Q: What chemical problem does this site on Arabidopsis thaliana Glutaredoxin-C1 pose?

A: It mixes exposed tyrosines and cysteines with charged and nonpolar helix residues, so a binder must cover greasy surface without stranding polar groups. Every structure and outcome here is computed, and none comes from a binding measurement.

Q: The target sequence is: MGSMFSGNRMSKEEMEVVVNKAKEIVSAYPVVVFSKTYCGYCQRVKQLLTQLGATFKVLELDEMSDGGEIQSALSEWTGQTTVPNVFIKGNHIGGCDRVMETNKQGKLVPLLTEAGAIADNSSQL

The starting antibody Fv is: VH: EVQLLESGGGLVQPGGSLRLSCAASGIDLSGPSVMYWVRQAPGKGLEWIGSIDNIIGDITYYADSAKGRFTISRDNSKNTLYLQMNSLRAEDTAVYYCARDSGDDSPVAALWGQGTLVTVSS VL: DIQMTQSPSSLSASVGDRVTITCQASESIKHRLVAWYQQKPGKAPKLLIYRADNLESGVPSRFSGSGSGTDFTLTISSLQPEDFATYYCQQNGDLLDIILTFGGGTKVEIK

Structure prediction before any mutation:
């Protein structure tokens, strides 16, 4: 069956399937950024992660046929309706505000390092 | 209720200086945002003056008409955006608006203050 | 910098008319970063449309936007008395470089 749902929203069973898909995606990579190509805040989060030397997986929801369903599933699962939506080591970090605050507190680089997204020995002198 | 309120406008002689303030209430300017200064001369259209992007750090952009004379800054402890205007000329006479993006899509001027009038005249 | 040429500069219309306002950019607009604003005399501008065709919350559905590349259009499907105002298009140059350009405006007047 091509589409399980042709209307404006998913059934409870369909939602559960997409939530499980989102959980599988975030567990498959050290860092996952759910994003849209036209989102300025998404670009800034990606820019920060790149500047920190992190590897991260990006899902551009506006370019995915099921991107809307995934965004709805993320909202159901995490309570966050917006992009960017960032996970580190499978844990929900949040949006741009949360990522930038985590970085200002000096906690982002340790989280990225623990997740294996940044090399541990880069700061040895 | 979310508001932006400009102040500091008034009458100033050519060559003078003014600092405009844009006080925010109901929102926290310390969070990631893009903010704008836009002016409108009497009977004329809208003219972008400059932007401040504080998402990664305070990065400013200026229109050619403002470069070298105007400076945008922010004080998060006062929840306030500033426009320092130096070397003012008659053509700087306008209503000055501050504006803020929506914070959840592309940067656009979604929230506007009511404006403050600057008159540059001998 | 990207120039925005807005047409017409003014128009006269009656209540119930379909109104179309256009903006042409001097070069292609990335990510369709064009917004439309309404301004009434003595008031601040009000955002109507963002990213070419997305309706801002609280804006009546008679307003719509379209376009891509260099050509963008604001349409009012059935003009109402409260819609007599000046309309501006605006481009945002890039998602990271925040440089705005407004069109010259279109004054919509009672016929």

How are residues named?

A: Numbering is sequential along each chain. Antibody residues carry HC or LC, for heavy or light chain, and all others belong to the target.

Q: The first trial combines HC I55Q, LC H31V and LC L95S. HC Ile55 touches Tyr41 and Arg44, LC His31 touches Tyr38, and LC Leu95 lies along Tyr38, Cys39, Gly40 and Gln43, with a backbone hydrogen bond to Arg44. What happens?

A: Predicted binding is sharply reduced, and no reliable complex emerges. Lost nonpolar contact may be responsible, but no single swap can be blamed. The starting design remains the current lead.

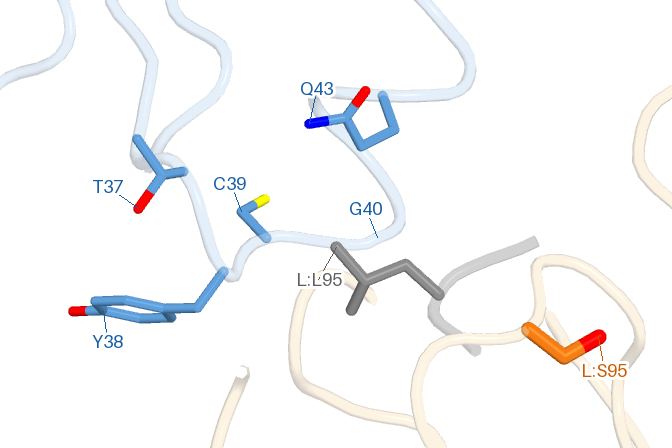
LC L95S, overlaid on the earlier pose, is shown with target Thr37, Tyr38, Cys39, Gly40 and Gln43 (old side chain gray, new orange, target blue). Each close-up shows one of several predicted models, with close polar atoms joined by dashes; the discussion ignores those that don't recur across predictions.

Q: What about HC S33N, where the serine only grazes Tyr41?

A: Predicted binding is essentially unchanged, so the swap is dropped. Asparagine also grazes the ring, and LC Leu96 picks up Gln43. This position seems peripheral.

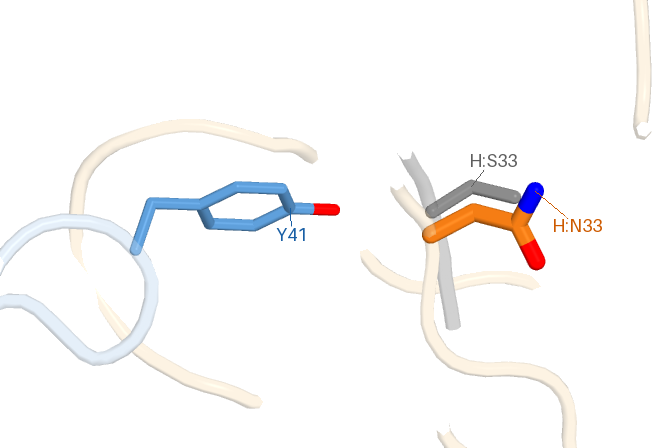
HC S33N is shown with target Tyr41.

Q: HC Ser106 hydrogen-bonds to the Tyr38 backbone. How does HC S106I fare?

A: It underperforms in silico and is set aside. Its placement is uncertain, but isoleucine lacks a hydroxyl and adds branched bulk, probably a poor match for polar backbone.

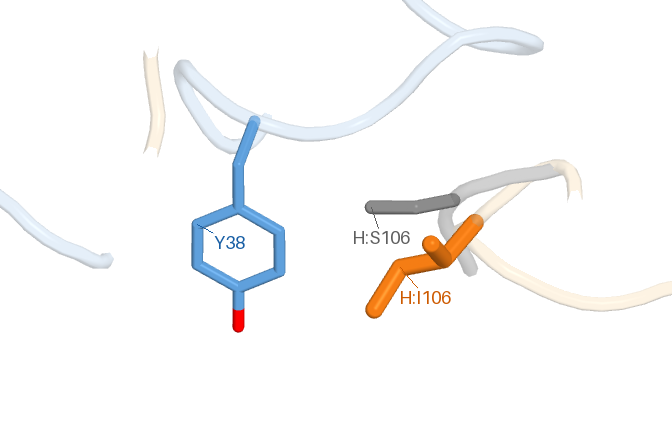
HC S106I is shown with target Tyr38.

Q: Next come HC I56V, HC P107F and LC L95M together. HC Ile56 touches Arg44 and Gln47, HC Pro107 has no stable contact, and LC Leu95 lines the stretch around Cys39. What is the result?

A: The combination is expected to enhance affinity greatly and becomes the current lead. HC Phe107 rests against Gly40, Tyr41 and Arg44, while HC Val56 keeps only Arg44. LC Met95 retains the leucine's contacts except Gln43. LC Leu96 shifts its packing from Arg44 to Gln43, and HC Pro32 leaves Cys96. The new aromatic ring plausibly fills unused space, though its share is not isolated.

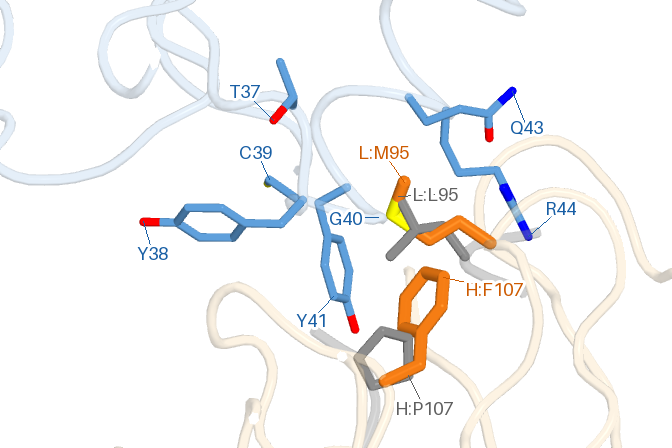
LC L95M and HC P107F are shown with target Thr37, Tyr38, Cys39, Gly40, Tyr41, Gln43 and Arg44.

Q: HC Asp101, in CDR-H3, hydrogen-bonds to Tyr41. What does HC D101Y do?

A: It is strongly disfavored by the calculation and discarded. No dependable pose is found. A compact carboxylate can accept a hydrogen bond from a tyrosine hydroxyl, and a large ring probably cannot reproduce that geometry.

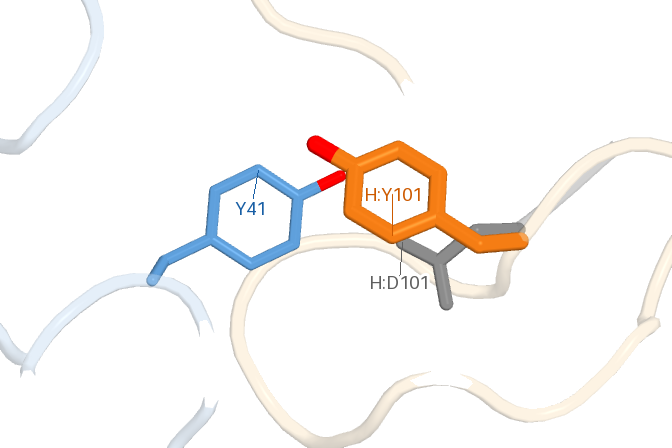
HC D101Y, overlaid on the earlier pose, is shown with target Tyr41.

Q: And HC I55Q alone? The isoleucine now contacts Tyr41, Arg44 and Met100.

A: This swap is predicted to diminish binding severely, so isoleucine stays. The complex cannot be placed with confidence. An amide likely suits this patch of ring, methionine and arginine stem poorly, which could also account for the first trial.

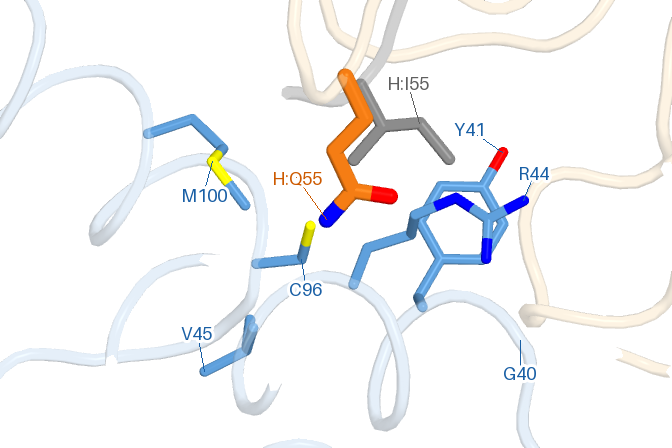
HC I55Q, overlaid on the earlier pose, is shown with target Gly40, Tyr41, Arg44, Val45, Cys96 and Met100.

Q: HC Val56 touches only Arg44. What follows from reverting it with HC V56I?

A: Predicted binding is improved, making this the current lead. Isoleucine reaches Arg44, Gln47, Leu48 and Met100, so its extra carbon apparently extends the nonpolar contact. The earlier combined gain probably came despite the valine.

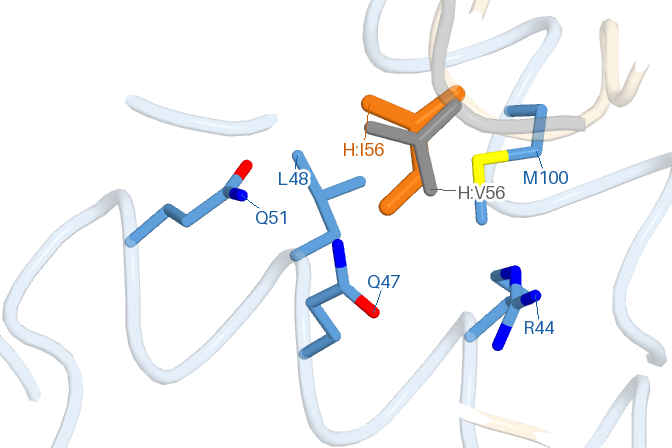
HC V56I is shown with target Arg44, Gln47, Leu48, Gln51 and Met100.

Q: LC Arg51 lies against Tyr38. How does LC R51S compare?

A: It is expected to reduce affinity and is not kept. Serine still touches Tyr38, and LC Leu33 joins in, but they presumably cover the ring less well than a long arginine with its flat, charged tip.

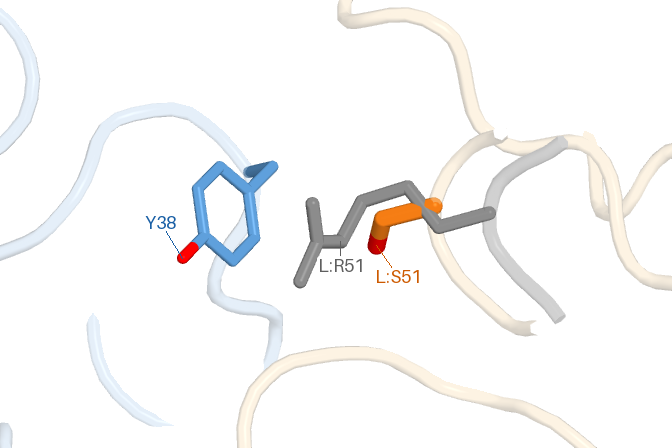
LC R51S is shown with target Tyr38.

Q: Consider HC P32R, LC H31R and LC L96I together. HC Pro32 touches Asp97 and Met100, LC His31 contacts Thr37 and Tyr38 and hydrogen-bonds to the Thr37 backbone, and LC Leu96 meets Gln43. What is predicted?

A: The set underperforms badly in silico and is dropped. There is no trustworthy pose to inspect. The arginines may crowd the interface, but the individual effects cannot be separated.

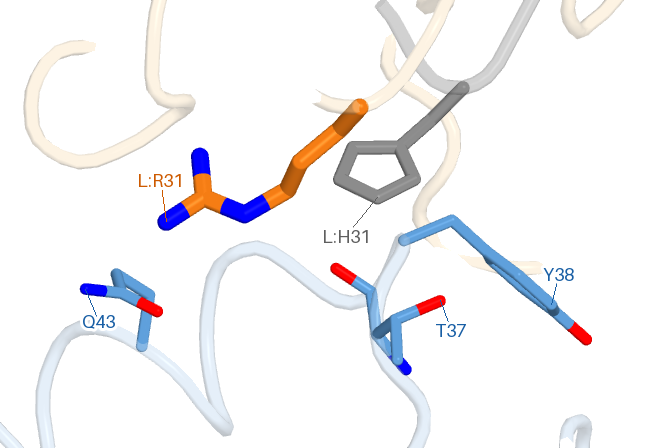
LC H31R is shown with target Thr37, Tyr38 and Gln43.

Q: HC Ser33 still just brushes Tyr41. What does HC S33N do in this background?

A: Again, predicted binding is about the same, and serine stays. Asparagine's contact is equally marginal, which likely explains the indifference.

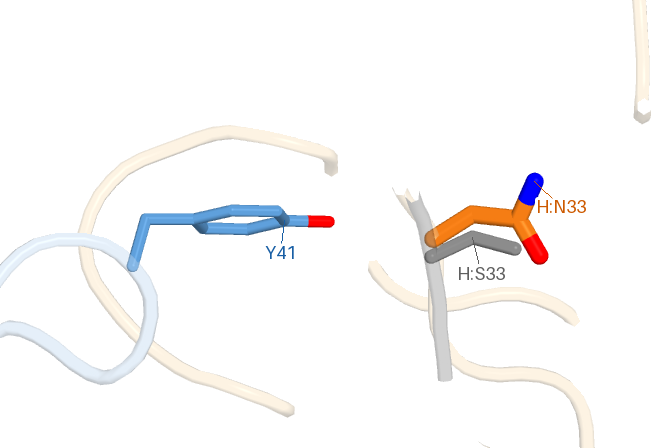
HC S33N is shown beside target Tyr41.

Q: HC Gly103 also skims Tyr41. What about HC G103L?

A: The calculation neither favors nor disfavors it, and it is not adopted. Leucine hardly reaches the ring either, so the added bulk seems to find little to cover.

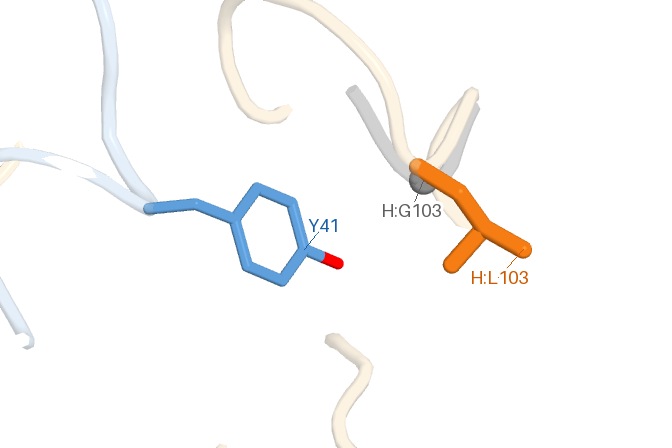
HC G103L is shown with target Tyr41.

Q: How does HC D101W fare, given that the aspartate both touches and hydrogen-bonds to Tyr41?

A: Predicted binding is greatly reduced, and aspartate is retained. As with tyrosine, no credible complex results. Both aromatics remove the charge and add bulk, so either change could be the cause.

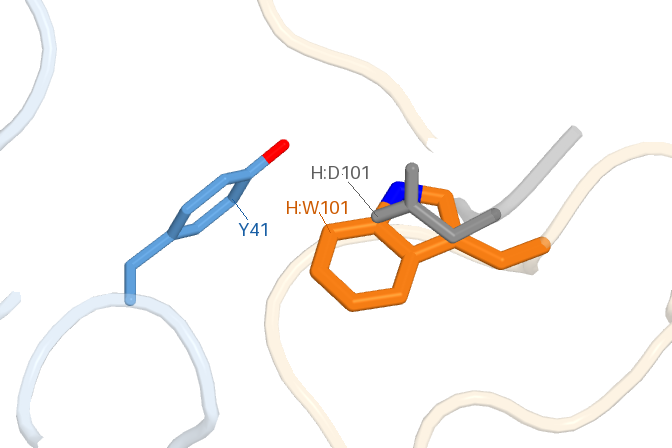
HC D101W, overlaid on the earlier pose, is shown with target Tyr41.

Q: HC Asp53 forms a salt bridge with Arg44. What comes of HC D53E?

A: It outperforms the current lead in silico and replaces it. The salt bridge persists, and LC Arg51 gains a hydrogen bond to Tyr38. The longer acid may let the interface settle more comfortably, though that link is an inference.

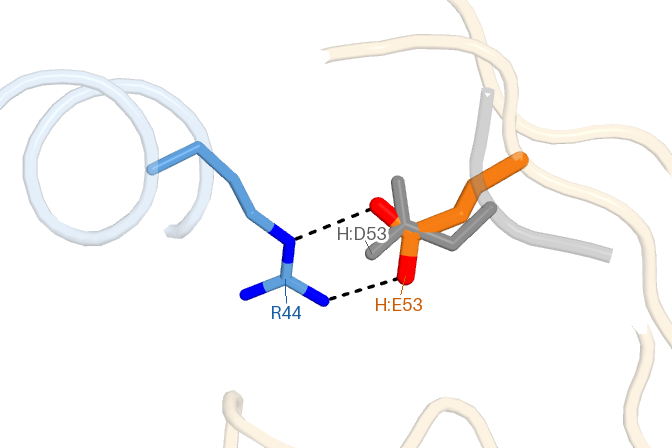
HC D53E is shown with target Arg44.

Q: Take HC P32I, HC D105F and LC I98D together. HC Pro32 contacts Asp97 and Met100, HC Asp105 touches Tyr38, and LC Ile98 grazes Arg44. What is the outcome?

A: The set is disfavored by the calculation and is not carried forward. HC Ile32 meets Tyr41, Cys96 and Asp97, HC Phe105 moves to Cys39, and LC Asp98 forms a salt bridge with Arg44. However, the hydrogen bonds from LC Arg51 to Tyr38 and from the LC Leu96 backbone to Arg44 disappear. Those losses may outweigh the gains, with no one swap identifiable as the cause.

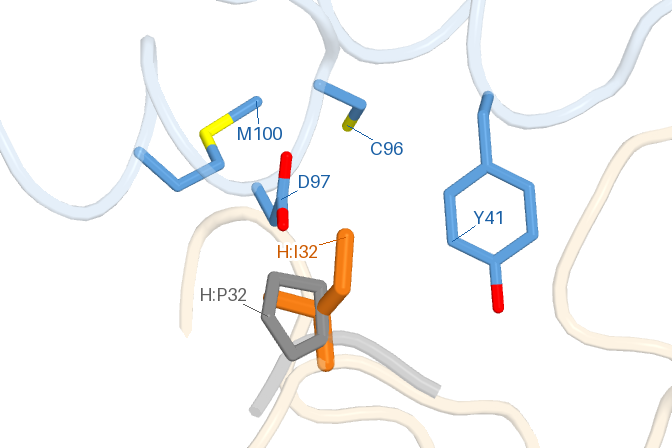
HC P32I is shown with target Tyr41, Cys96, Asp97 and Met100.

Q: Which design is best overall?

A: The one carrying HC D53E, HC P107F and LC L95M, which far outperforms the start in silico and has a confidently modelled interface. Its sequence is: VH: EVQLLESGGGLVQPGGSLRLSCAASGIDLSGPSVMYWVRQAPGKGLEWIGSIENIIGDITYYADSAKGRFTISRDNSKNTLYLQMNSLRAEDTAVYYCARDSGDDSFVAALWGQGTLVTVSS VL: DIQMTQSPSSLSASVGDRVTITCQASESIKHRLVAWYQQKPGKAPKLLIYRADNLESGVPSRFSGSGSGTDFTLTISSLQPEDFATYYCQQNGDMLDIILTFGGGTKVEIK

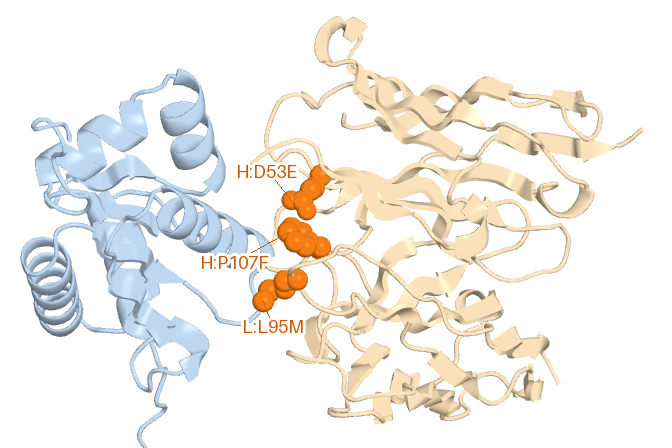
The final complex is shown with the target pale blue, the binder pale orange and side chains that differ from the start as orange spheres.

Q: What does this target want from a binder?

A: The predictions favor a grip centered on Tyr38, Tyr41 and Arg44. For Arg44, they favor an acid at HC 53, glutamate over aspartate, with isoleucines at HC 55 and HC 56 covering its stem and neighboring nonpolar surface. Tyr41 suits a small hydrogen-bond acceptor, HC Asp101, and Tyr38 suits the long LC Arg51. HC Phe107 and LC Met95 are favored around Gly40, though only tested together.

The calculations argue against aromatics at HC 101, glutamine at HC 55, shortening HC 56 or LC 51, and isoleucine at HC 106. The swaps tried at HC 33 and HC 103 offer no predicted gain, and an added salt bridge does not guarantee one when existing hydrogen bonds are lost.